# Tuning a minibinder against HypA, substitution by substitution

The starting design was a 68-residue minibinder directed at the hydrogenase maturation factor HypA from a Planctomycetota bacterium. All structures and binding effects here were computed, not measured, and may be mistaken.

Target sequence: MHEFSICRALVDAIVAEMKRVEAPRPFRLVEARVVVGSMRRIVPDILQTAYKIMTKDTPAAGSSLRIIKAPTIVKCGKCGWTGEIEDVFFRCRNCGDTAVELTGGMELYLDNLKIESDEQS

Starting binder sequence: GRVVYFRIPWPRPGGVIFYEIPFRFPDPRARKLSDEELIERAKKEYKPLIDKSERAGYKVIIEVRDEN

The binder laid its second strand alongside a target strand, with binder F18 and E20 making backbone hydrogen bonds to target D111, L113 and I115. Binder I17, Y19 and I21 rested against that strand, and the first two also reached a neighboring target helix. Salt bridges joined binder R12, R24, E45 and K52 to target E17, E116, R25 and E22, respectively.

Each variant was made from the best design so far, called the template, and compared with it. Substitutions always refer to the binder.

## 1. R12E

R12E was expected to lower affinity for the target. The loop arginine had formed a salt bridge with target E17, and the variant could not be placed reliably. Two carboxylates facing each other probably turned attraction into repulsion.

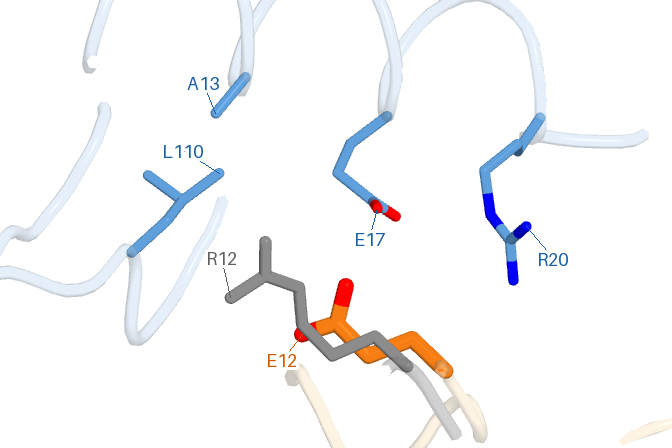
R12E near target A13, E17, R20 and L110, with the old side chain gray, the new one orange and target residues blue. Dashes in these pictures mark polar contacts in a single prediction; only those that persist from model to model count as bonds in the text.

## 2. I17F + I21H

With I17F + I21H, the binder was predicted to bind more loosely. On the second strand, binder I17 had nestled against target E17, L110, D111 and L113, and binder I21 against target I115. No dependable pose remained. A bulky ring or a polar imidazole might have fitted poorly, but their effects could not be separated.

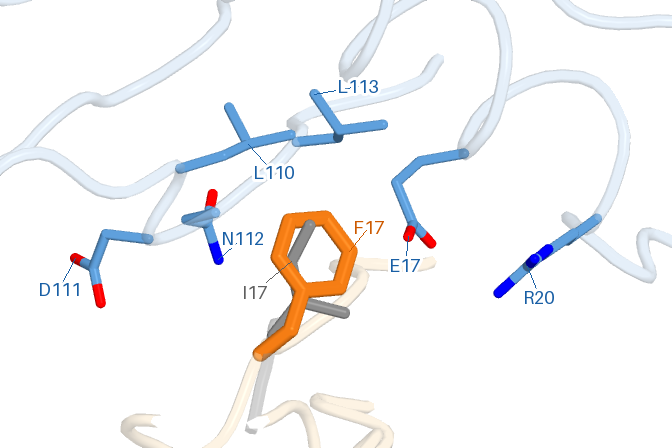
I17F beside target E17, R20, L110, D111, N112 and L113.

## 3. V16A

Given V16A, modelled binding stayed level. This second-strand valine had only grazed target D111, and alanine made no consistent contact, so there was apparently little to lose. The template kept its valine.

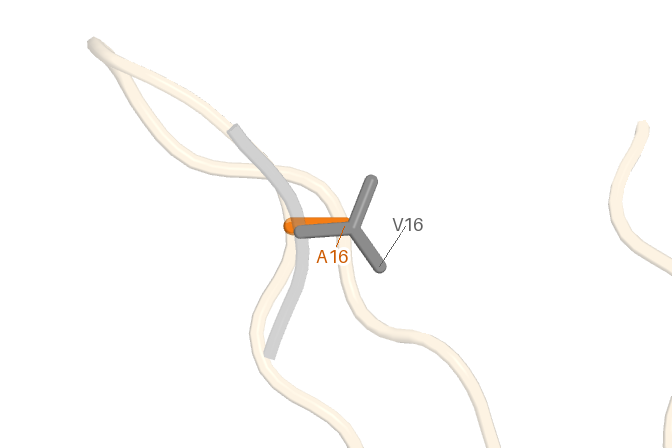
V16A, with no target residue close enough to be drawn.

## 4. Y19T + R24N

The Y19T + R24N variant was judged worse than the template in predicted binding. Binder Y19 had hydrogen-bonded to target E17 while lying against target V21 and L113, and binder R24 had paired with target E116. Shortening both strand residues removed a ring and a charge, either of which might explain the uncertain placement that followed.

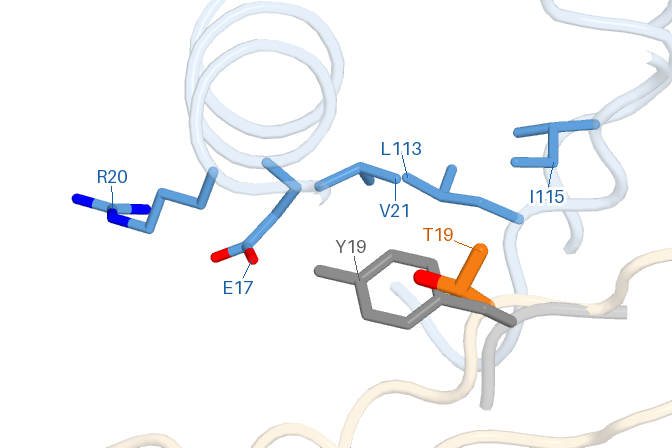
Y19T among target E17, R20, V21, L113 and I115.

## 5. K52R

Following K52R, computed affinity was maintained. From the binder's second helix, arginine made the same salt bridge to target E22 as lysine had, suggesting that either positive group served. Lysine stayed in the template.

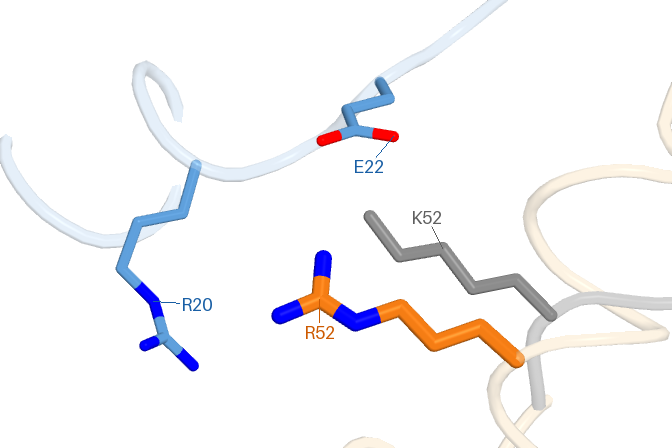
K52R near target R20 and E22.

## 6. R12E + I17A

R12E + I17A was expected to reduce affinity. The charge reversal opposite target E17 came with a smaller side chain against target L110 and L113, and no clear pose emerged. Since R12E had been unfavorable alone, this said little about the alanine.

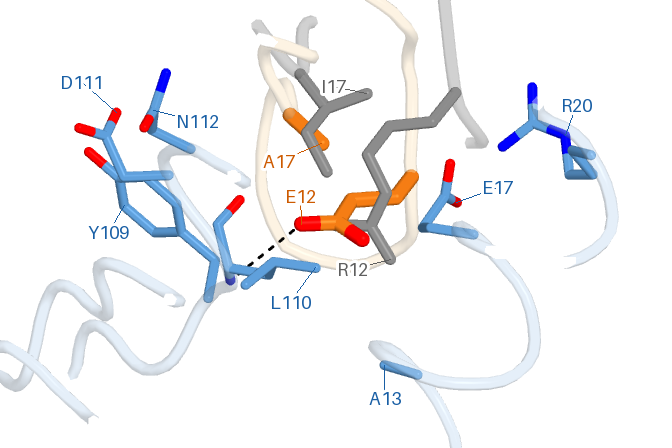
I17A and R12E with target A13, E17, R20, Y109, L110, D111 and N112.

## 7. W10D + L49N

Carrying W10D + L49N, the binder was modelled as binding less tightly. Binder W10, on the first strand, had just brushed target R20, and binder L49, on the second helix, had skimmed target V21 and E22. Such light contacts hardly explained the loss of a reliable pose. Replacing hydrophobic residues with polar ones may have disturbed the binder's own fold.

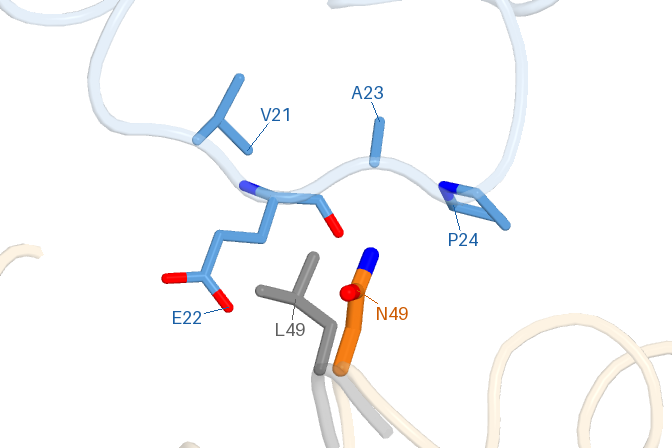
L49N, laid onto the earlier design's pose, near target V21, E22, A23 and P24.

## 8. E20F + K52L

Given E20F + K52L, predicted binding dropped. Binder E20 had lain against target K114 within the paired strands, and binder K52 had bridged to target E22. The variant's position was unresolved. Both substitutions put a hydrophobic group opposite a charged one, plausibly a poor trade, though neither was tested alone.

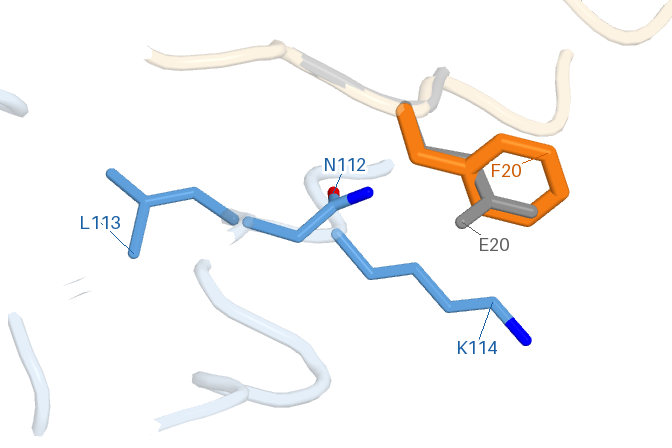
E20F opposite target N112, L113 and K114.

## 9. Y19A

The Y19A variant came out worse in computed binding, with no trustworthy pose. Alanine could neither hydrogen-bond to target E17 nor cover target V21 and L113. The tyrosine therefore seemed important in its own right, probably because it suited a partly polar, partly hydrophobic site.

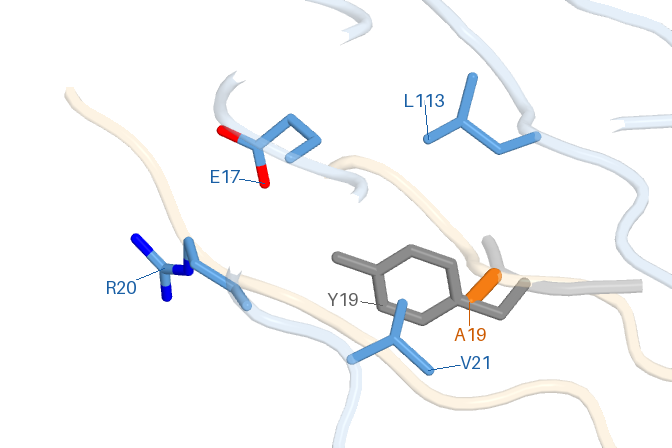
Y19A facing target E17, R20, V21 and L113.

## 10. E20D + P26K

Following E20D + P26K, predicted affinity increased. Binder D20 kept the backbone bonds to target L113 and I115 and the contact with target K114, and added a hydrogen bond to target N112. In the loop after the strand, binder K26 settled against target Q120, which proline had scarcely reached. Binder Y19 also gained contact with target I115.

The shorter acid may have been better placed for the asparagine, and lysine offered more reach than proline, but the credit belonged to the pair. This variant became the template.

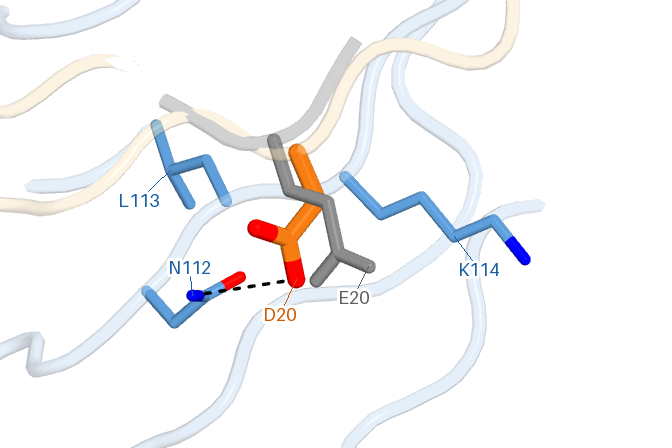
E20D opposite target N112, L113 and K114.

## 11. R12Q + I21A

R12Q + I21A was expected to weaken binding. Glutamine removed the charge that paired with target E17, and alanine removed most of the side chain touching target I115. Either loss could have left the complex as poorly defined as it was.

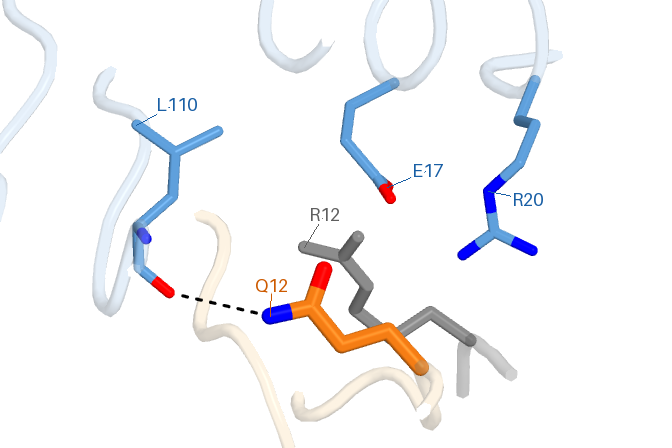
R12Q near target E17, R20 and L110.

## 12. I17R

With I17R, the binder was predicted to hold the target more loosely, and no firm pose was found. In this template, the isoleucine had touched target E17, L110, N112 and L113. Despite the nearby glutamate, a long, charged side chain probably suited the two leucines less well than a compact hydrophobic one.

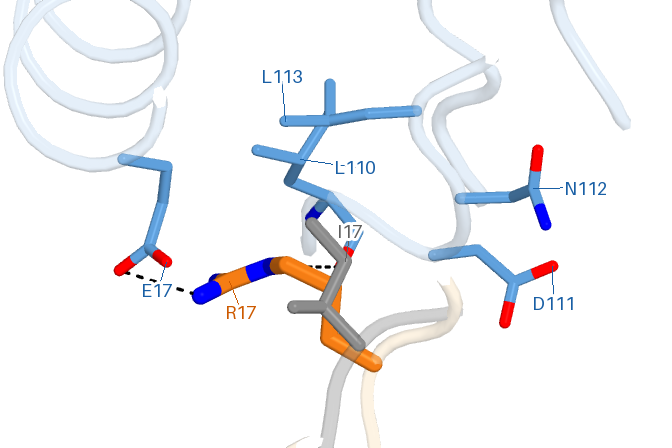
I17R beside target E17, L110, D111, N112 and L113.

## 13. F18Y + I21K

Given F18Y + I21K, modelled binding fell sharply, and the binder's placement became unreliable. Binder F18 had engaged target D111 and L113 through its backbone, which tyrosine could in principle also do. Binder I21 had met target I115 with its side chain, so a charge beside that hydrophobic residue was the likelier problem.

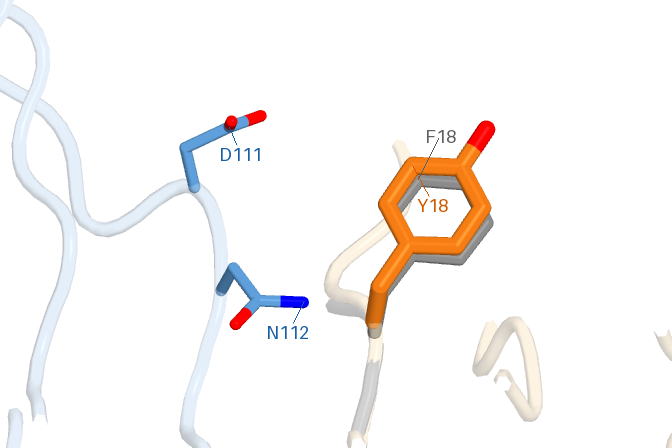
F18Y near target D111 and N112.

## 14. F23T

The F23T variant was judged equivalent to the template in predicted binding. Late in the second strand, threonine made fuller contact with target Q120 than phenylalanine had, without evident benefit. The template kept F23.

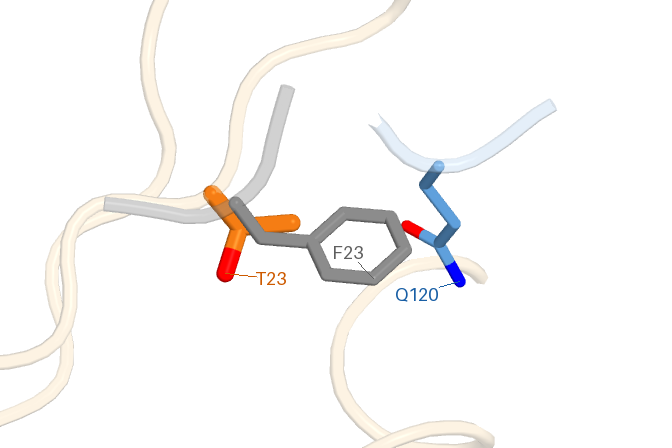
F23T near target Q120.

## 15. R24D + K26I

Following R24D + K26I, computed affinity decreased steeply. Binder R24 had formed a salt bridge with target E116, and binder K26 had leaned on target Q120. The variant had no convincing pose. Together the substitutions removed two positive charges and added a negative one near an acidic stretch of the target, making electrostatics a plausible cause.

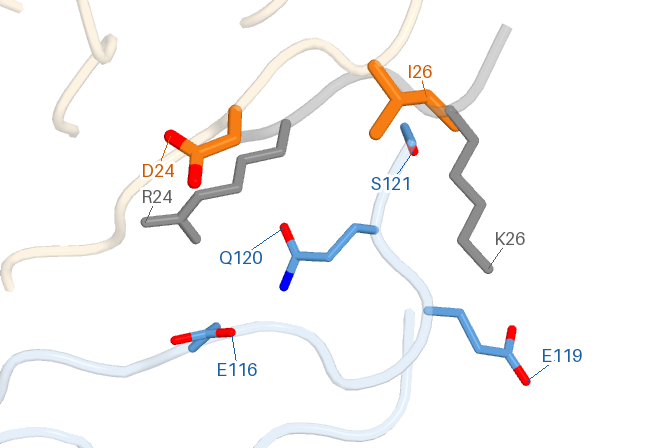
K26I and R24D near target E116, E119, Q120 and S121.

## 16. F18Y

F18Y alone was expected to leave affinity intact. Tyrosine preserved the backbone bonds to target D111 and L113 and added contact with target N112, including a hydrogen bond involving the backbone. It was not carried forward, but its neutrality pointed to I21K as the main liability in variant 13.

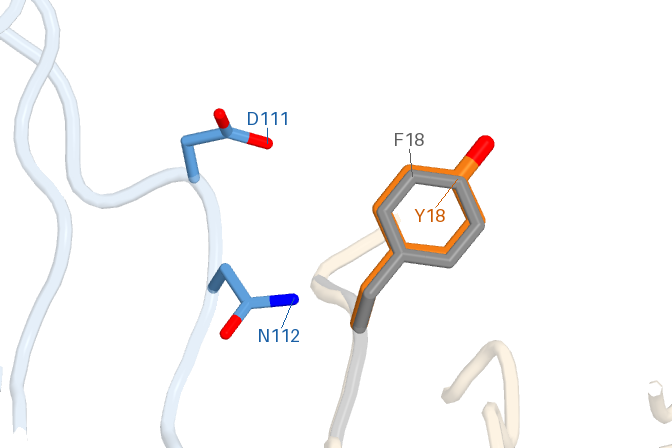
F18Y beside target D111 and N112.

## 17. P22R

With P22R, the binder was predicted to bind far more tightly. The second-strand proline had rested against target K114 and E116. Arginine made backbone hydrogen bonds with target I115 and S117, and its side chain lay along target E116 and formed a salt bridge with it. Proline has no backbone NH to donate, so replacing it probably let the strand pairing extend while also supplying a complementary charge.

The pose shifted. Binder W10 gained contact with target R20, binder R12 with target Y109, and binder Y19 with target E17. Binder R12 lost its salt bridge to target E17, while binder Y19 and Y46 parted from target I115 and P24, respectively. This variant became the template.

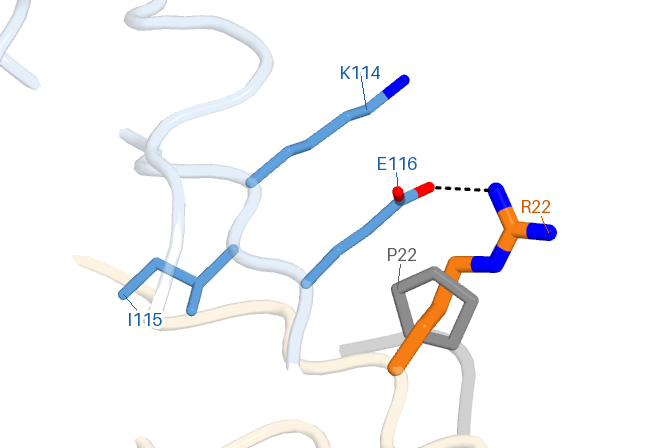
P22R alongside target K114, I115 and E116.

## 18. A30V + Y46F

Given A30V + Y46F, predicted binding rose. In the binder's first helix, V30 lightly touched target E119, where alanine had made no lasting contact. In the second helix, F46 stayed against target V21 and A23 but gave up tyrosine's hydrogen bond to target S117. Binder F23 gained contact with target R25.

A plain ring may have suited the small hydrophobic patch, although the contacts did not clearly explain the gain and neither substitution was isolated. Both were kept.

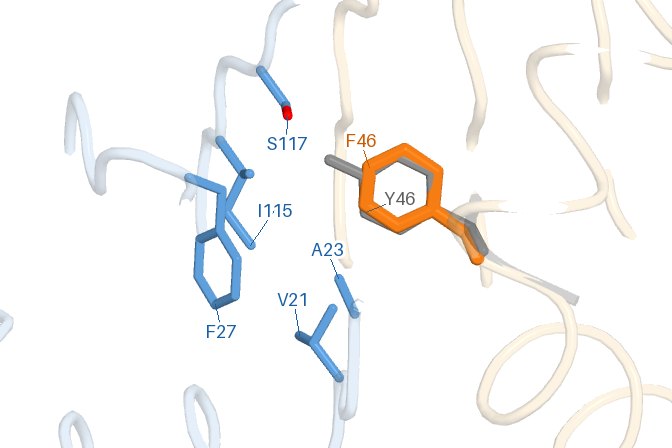
Y46F with target V21, A23, F27, I115 and S117.

## What the predictions favor

The best design carried E20D + P22R + P26K + A30V + Y46F. It was predicted to bind far better than the starting design, with a confidently modelled interface.

Final binder sequence: GRVVYFRIPWPRPGGVIFYDIRFRFKDPRVRKLSDEELIERAKKEFKPLIDKSERAGYKVIIEVRDEN

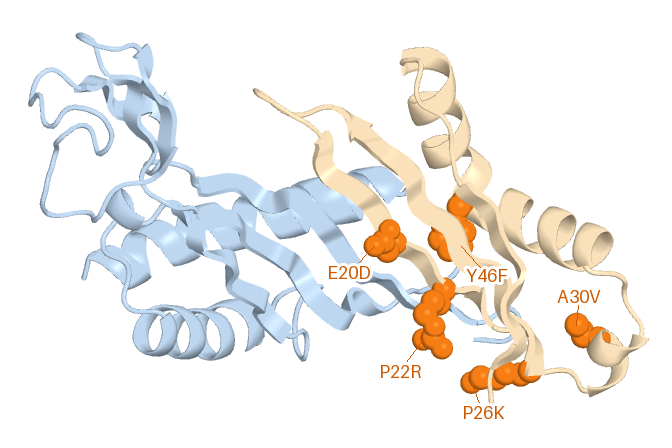
The final complex, with the target pale blue, the binder pale orange and side chains that differ from the start as orange spheres.

Above all, the predictions favored an uninterrupted strand pairing. Binder positions 18, 20, 22 and 24 made backbone bonds along target D111 to E119, and arginine at 22 was much preferred to proline. Between them, the models favored compact hydrophobic residues at binder 17 and 21, against target L110 and I115, and tyrosine at binder 19, spanning target E17, R20, V21 and L113. Binder F46 and L49 added hydrophobic cover around target V21.

Complementary charges surrounded this core. Binder R22, K26, R41 and K52 paired with target E116, D118, E119 and E22, respectively, and binder E45 with target R25. Binder D20 offered a hydrogen bond to target N112. Positions 16, 18, 23 and 52 each tolerated the substitution tested alone there, though on earlier templates.

The predictions argued against shrinking binder Y19, putting a charge at binder 17 or probably 21, and placing an acid at binder 12. On evidence from a combined variant only, they also discouraged stripping positive charge from binder 24 and 26, opposite the target's acidic stretch.